Substitutions in a minibinder against a Neisseria phage-associated protein

Target, a phage-associated protein from Neisseria (possibly a single domain of it): MKTYKISPNYLRFFLDISTIYEAYGYEGCDSEYTELCSLNFANRNSVRRWVNEYLRPLFQEYSSARQLRIKESFRYGLNFWPDETLRRCADDWLDGTNATPVRQRCQEIWNDLFDGEYSGITDAAAYETIETESNDPFNNWNGKKPVG

Starting binder: MARKFKSPEDKEAWRERMIRKLERKLERLRADLEAAEKSRRTGKPVSSPFYRFPEDFDTPEDVELDIRILRRGIAIVERKLRILRR

A model of the two together, with the target as the first chain:
Amino acid sequence: MKTYKISPNYLRFFLDISTIYEAYGYEGCDSEYTELCSLNFANRNSVRRWVNEYLRPLFQEYSSARQLRIKESFRYGLNFWPDETLRRCADDWLDGTNATPVRQRCQEIWNDLFDGEYSGITDAAAYETIETESNDPFNNWNGKKPVG
Amino acid sequence: MARKFKSPEDKEAWRERMIRKLERKLERLRADLEAAEKSRRTGKPVSSPFYRFPEDFDTPEDVELDIRILRRGIAIVERKLRILRR
């Protein structure tokens, strides 16, 4: 039986490098820091624009094998990872507060990225999580929740 | 809609938070770039804590794309940090 090899690191890497294309001039800037304005990830329309302008074009440039690895890691995460794991994948695009439920935002990104494709899983046994190295606090994602 | 700081203390707290966020991002991007450049040079997958793809799925074309994006991203983050640290 073919299995999907997945990891939180595949999703995090993809999301992390995509946020470096943050557009300047979005909300949240005062005049001193105009060049630091970035996407307000609490704003649904800003997220949709970011997906359309940066995330989807990047995804489409990758090989089909890498696309599958990222997509199925994302699908699995939406279905089975704790919210904290998703939050760690998306840590850099949350403005240090939990104003928007992270799973809801990730589902919105999925819908924008994959044109509303159904994200559910009917055969969880088809998925194999690849072990990640754990020497970084952000790599301790094996379902263990931070104290807090 | 402009970000309004309620006090000079709130603005400084935001500045410090943004510096820490960007420093963490820069560390990740640099580690990922080093791994990607080594992978390109050696022809073998090289991992970092954040850049890990099995050799079956890590094509030279994907690596070149990652390097280009990582270099641009590092420059952007460094510029943002210079502004915040003034």

All structures and binding effects described here were predicted by computation, not measured.

Variant 1. K21A/K25D was predicted to bind more weakly than the starting design. Both lysines lay in the binder's first helix. K21 had hydrogen-bonded to the backbone of target D92, while K25 had formed salt bridges with target D16 and D92 and hydrogen bonds with T19 and the D16 backbone. A21 made no stable contact, and D25 only grazed target Y24. Removing positive charge beside these acidic residues probably accounted for the loss, although the two substitutions could not be separated. Neither was kept.

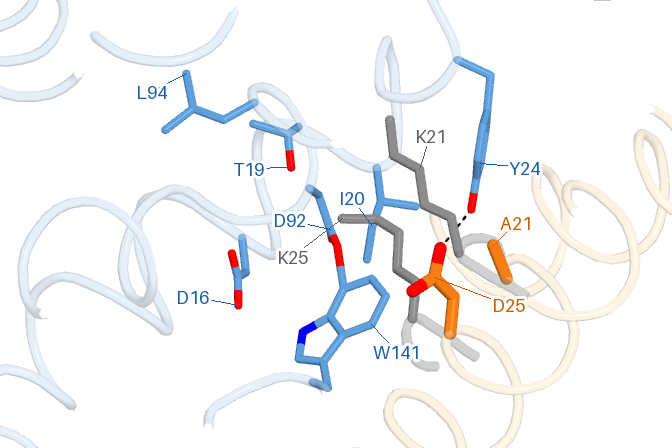
K21A/K25D near target D16, T19, Y24 and D92, with old side chains in gray, new ones in orange and target residues in blue. Throughout, dashed lines are the polar contacts of just the one model drawn; some don't hold up in repeat predictions, and the text doesn't count them.

Variant 2. The calculation favored F50Y/Y51F over the starting design. Binder F50, in a loop, had only brushed target N9, F13 and D136, whereas Y50 lay against D136 and F138 and made a backbone hydrogen bond with R12. On the adjoining strand, F51 retained the tyrosine's contact with target F13 and added N9. Moving the hydroxyl from one ring to its neighbor may have let both settle more closely, but neither substitution was tested alone. This variant became the working design.

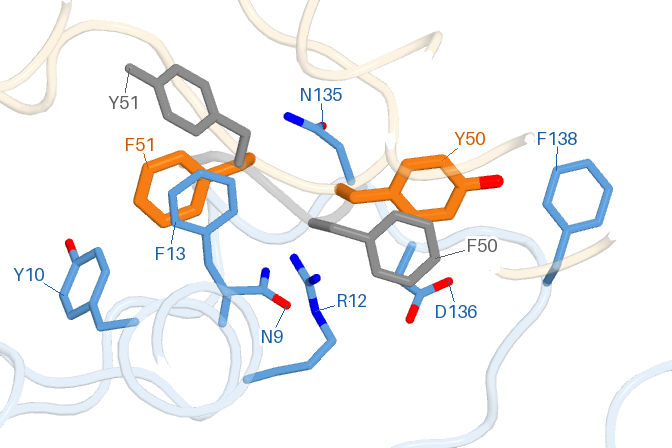
F50Y/Y51F with target N9, R12, F13, D136 and F138.

Variant 3. F57V was expected to hurt binding. The valine, in a binder loop, touched target A65 and R69 just as the phenylalanine had. With the partners unchanged, the likely cost was that a small branched side chain covered less of them than an aromatic ring. F57 was retained.

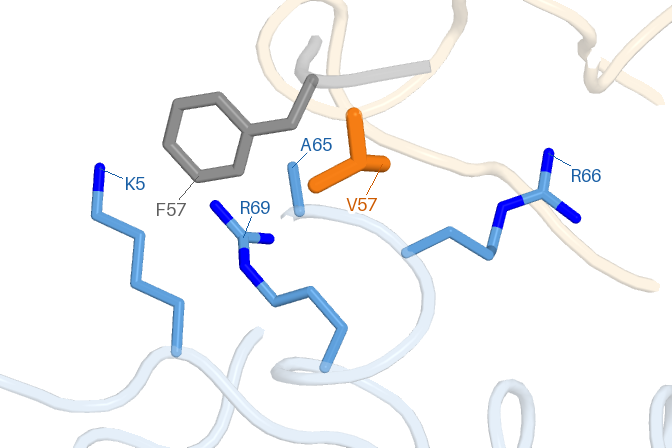
F57V beside target A65, R66 and R69.

Variant 4. R52T left predicted binding essentially unchanged. Neither arginine nor threonine at this binder strand position made a lasting contact with the target, which suggested that the long cationic side chain contributed little. The working design kept R52.

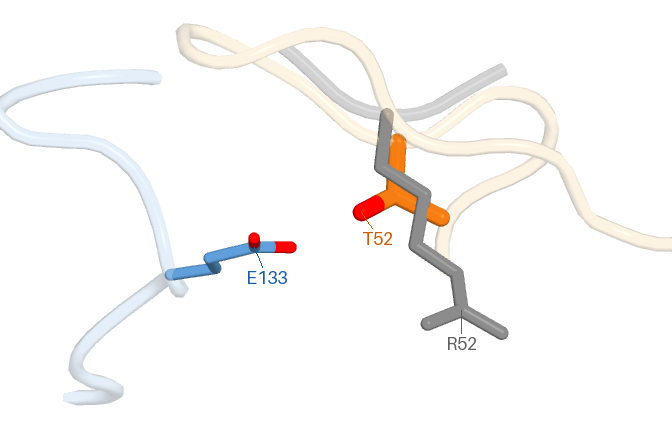
R52T with target E133.

Variant 5. K25D, this time alone, was predicted to bind far more weakly than the working design. Binder K25 had formed a salt bridge with target D16 and rested against I20. The aspartate did neither and lay close to target D91, so an attraction was apparently exchanged for a repulsion. This agreed in direction with variant 1, though the different backgrounds prevented any conclusion about K21A. The lysine stayed.

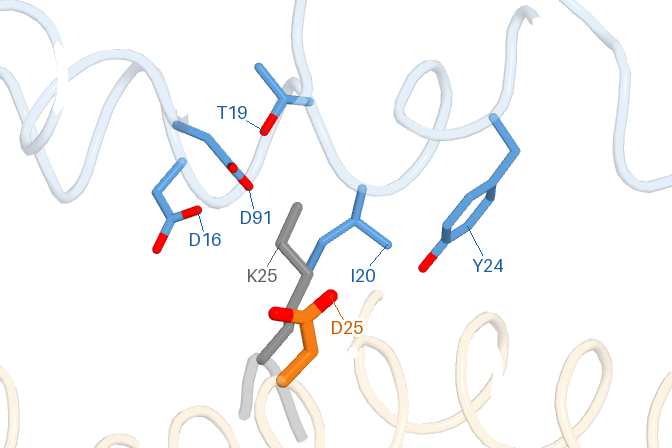
K25D among target D16, I20 and D91.

Variant 6. L70W was disfavored by the calculation. In the binder's second helix, L70 had contacted target I17, and the tryptophan reached both I17 and F13. However, binder Y50 lost its backbone hydrogen bond with target R12, and binder D62 and D66 lost their interactions with target Y62. The bulky indole probably displaced its neighbors, at a cost not offset by a new hydrogen bond from binder R86 to the target E32 backbone. The substitution was dropped.

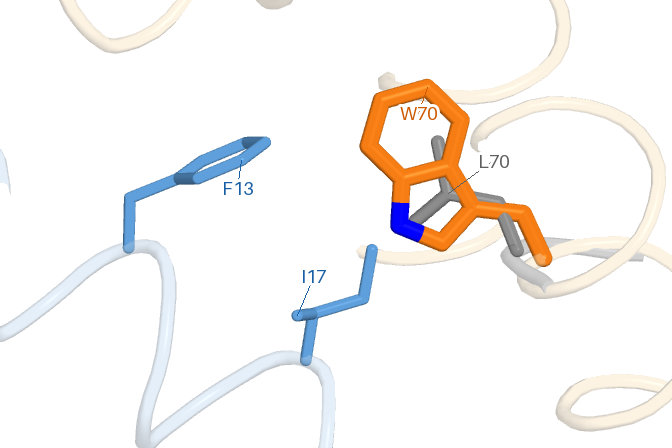
L70W against target F13 and I17.

Variant 7. R52Y/K80Q was predicted to bind worse. Binder Y52 gained a contact with target E133, and Q80, late in the second helix, rested on target L36 as the lysine had. Elsewhere, binder R79 formed a salt bridge with target E35, while binder D32 approached the like-charged target D16. That repulsion may have contributed, but the loss could not be assigned to either substitution, and both were discarded.

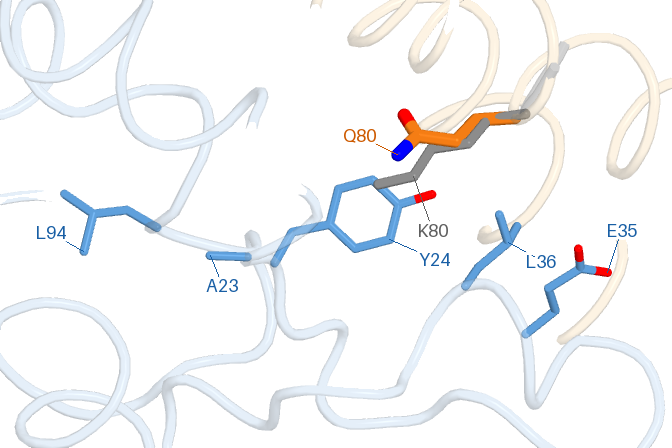
The K80Q site of R52Y/K80Q, with target A23, Y24, E35 and L36.

Variant 8. Lengthening an acidic residue in a binder loop, D58E, was expected to hurt. The salt bridge with target R66 survived, but binder Y50 lost its backbone hydrogen bond with target R12 and binder I76 parted from target I20. Accommodating the extra methylene may have nudged the binder out of its previous fit. D58 was retained.

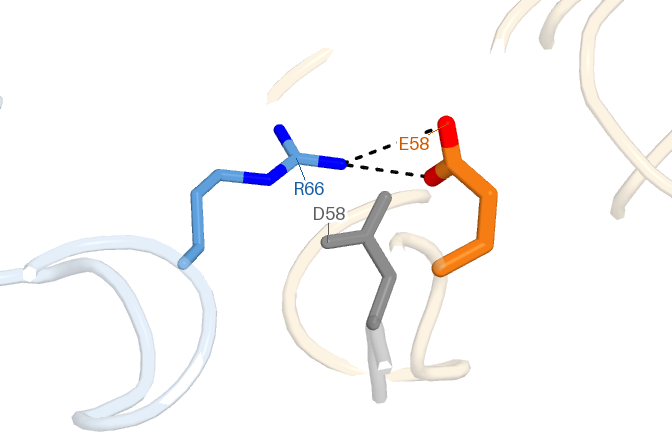
D58E with target R66.

Variant 9. The calculation disfavored L65Q. Binder L65, in the second helix, had nestled against target L58, E61 and Y62. Glutamine kept E61 and Y62 but no longer reached L58, consistent with a polar amide being ill suited to a largely hydrophobic patch. A distant new salt bridge between binder R86 and target E35 did not compensate, and the leucine stayed.

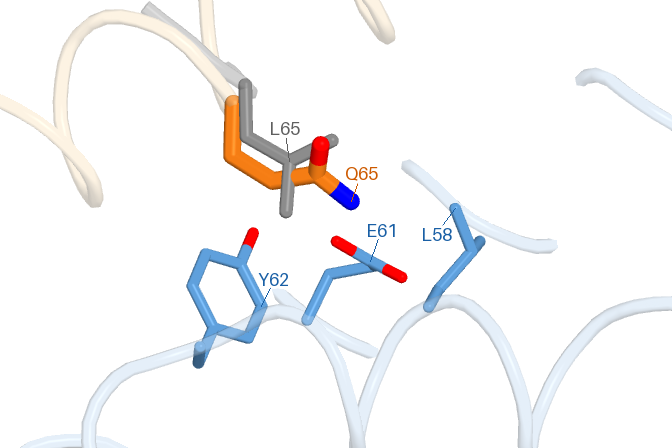
L65Q with target L58, E61 and Y62.

Variant 10. D66Q was predicted to bind much worse. Binder D66, also in the second helix, had touched target F13, hydrogen-bonded to Y62 and formed a salt bridge with R66. Of these, the neutral glutamine preserved only the F13 contact. Nearby, binder D62 separated from target Y62 and binder L65 from target L58, although binder M18 and I69 picked up target Y24 and Y62, respectively. The short carboxylate therefore appeared to anchor this part of the helix, and it was kept.

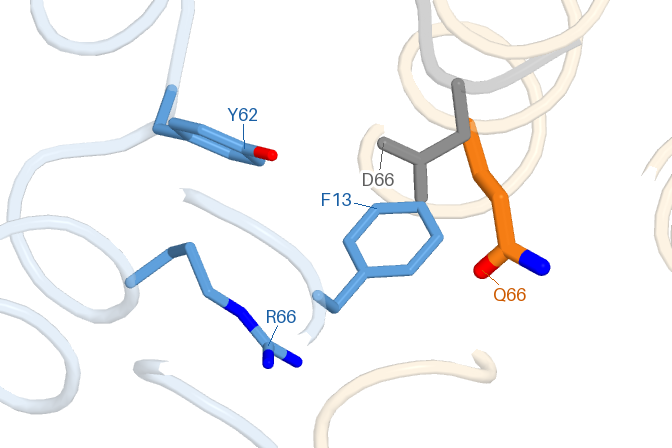
D66Q with target F13, Y62 and R66.

Variant 11. For F53L, the prediction was weaker binding. The phenylalanine on the binder strand had lain against target F13, whereas the leucine contacted Y10 instead, and binder F51 lost target N9. Loss of the ring-to-ring contact plausibly loosened the strand, outweighing a new salt bridge between binder K80 and target E22. The substitution was not adopted.

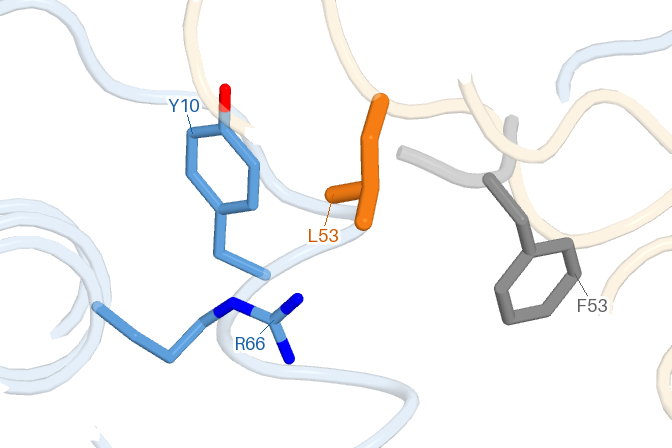
F53L near target Y10 and R66, with the old binder superimposed on the new pose.

Variant 12. P49E was also disfavored by the calculation. This binder loop position met the target only lightly, at D136 and P137 with proline and at P137 and N140 with glutamate. Binder F51 lost target N9, and binder D32 gained a salt bridge with target R12 but drew near the acidic D16. The proline may have served mainly to shape the loop leading into Y50 and F51, and it was retained.

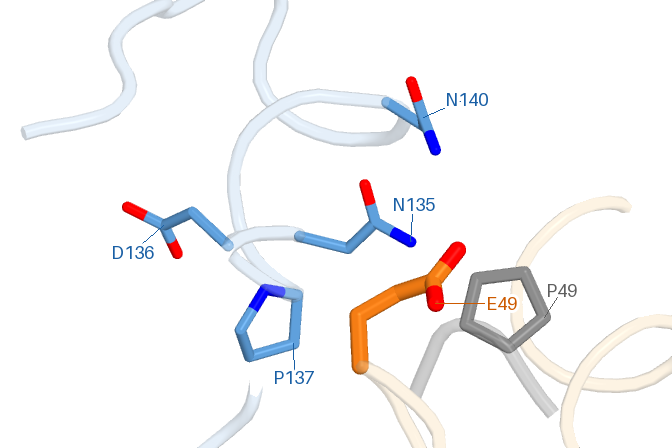
P49E near target D136, P137 and N140.

Variant 13. F5Y/L29V was expected to hurt binding. In the binder's N-terminal loop, Y5 reached target D30, where F5 had no persistent partner in the working design. In the first helix, shortening L29 to valine removed its contact with target I20. That hydrophobic loss may have outweighed this and other gains, including binder F51 against target R12, but the individual effects were unresolved. Neither substitution was carried forward.

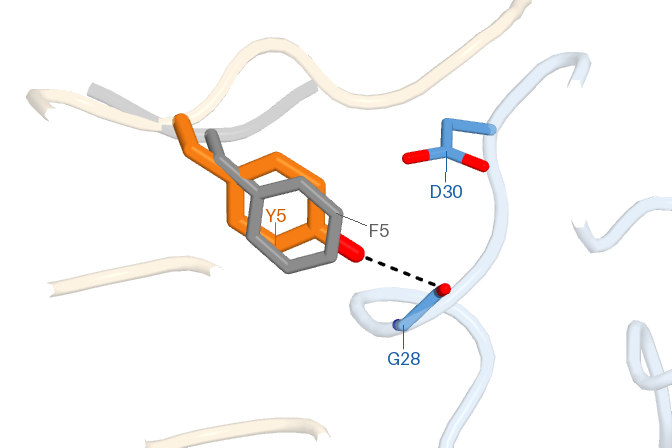
The F5Y site of F5Y/L29V near target G28 and D30, with the old binder superimposed on the new pose.

Variant 14. E27A was predicted to bind worse. Neither residue at this position in the binder's first helix engaged the target consistently, so the contacts offered no explanation. E27 stayed.

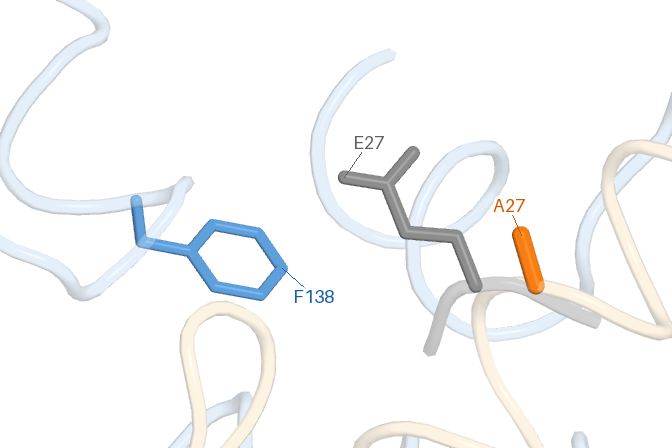
E27A with target F138.

Variant 15. K80M was predicted to bind more tightly. Binder K80 had rested on target L36, while the methionine only skimmed A23, and the binder shifted on the target. Binder R3 gained a hydrogen bond with target T97, and binder L22 and K25 came against target Y21. In exchange, binder K11 and W14 left target Y33, and binder I76 left target I20. The benefit seemed to come from the new pose more than from the methionine's own contact. Charge removal alone was not an established explanation, since the variant containing K80Q had been disfavored. K80M was incorporated into the working design.

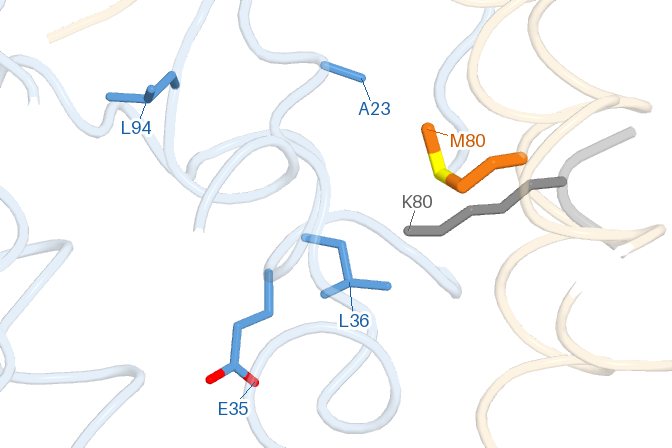
K80M with target A23, E35 and L36.

Variant 16. F51W was strongly disfavored by the calculation. In the new working design, binder F51 lay against target N9, Y10 and F13. Tryptophan lost Y10, and the pose shifted again, undoing the contacts of binder R3 with target T97 and of binder L22 and K25 with target Y21. New contacts, including binder L70 with target F13 and a salt bridge from binder D32 to target R12, did not compensate. The indole was probably too large for this site, and F51 was kept.

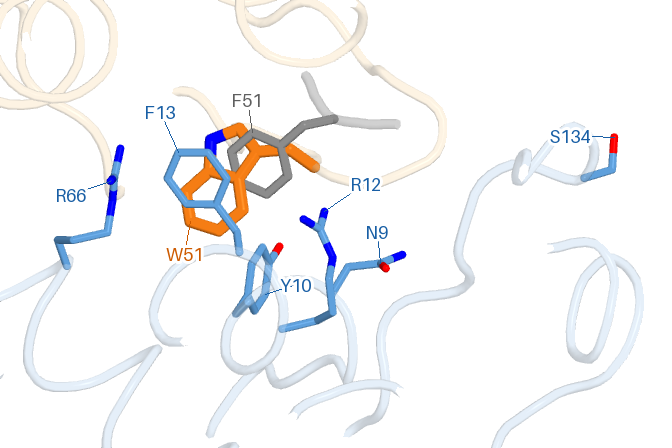
F51W with target N9, Y10, R12 and F13.

The best design overall was variant 15, carrying F50Y/Y51F/K80M. It was predicted to bind far better than the starting design, and its interface was modelled with confidence.

Final binder: MARKFKSPEDKEAWRERMIRKLERKLERLRADLEAAEKSRRTGKPVSSPYFRFPEDFDTPEDVELDIRILRRGIAIVERMLRILRR

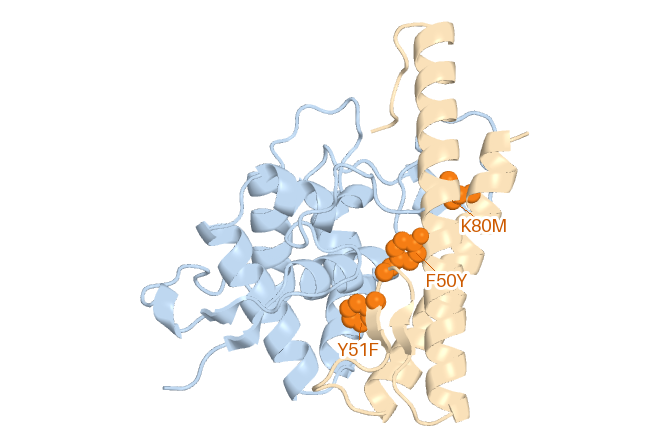
The final complex, with the target in pale blue, the binder in pale orange and side chains that differ from the start as orange spheres.

Taken together, the predictions favored two charged anchors on the binder: lysine at 25, facing target D16 and D92, and aspartate at 66, engaging target Y62 and R66. Around them, they favored phenylalanines at binder 51 and 53 against target F13, phenylalanine at 57 over target A65 and R69, and leucines at 65 and 70 against target L58 and I17. Tyrosine at binder 50 was favored as a pair with F51, as were, individually, proline at 49, the short aspartate at 58 and methionine at 80, the last with a shifted pose. Binder position 52 tolerated threonine. The changes most strongly disfavored were reversing the charge at 25, replacing the carboxylate at 66 with glutamine and enlarging 51 to tryptophan. The predictions also argued against tryptophan at 70, smaller aliphatic residues at 53 and 57, and a polar residue at 65.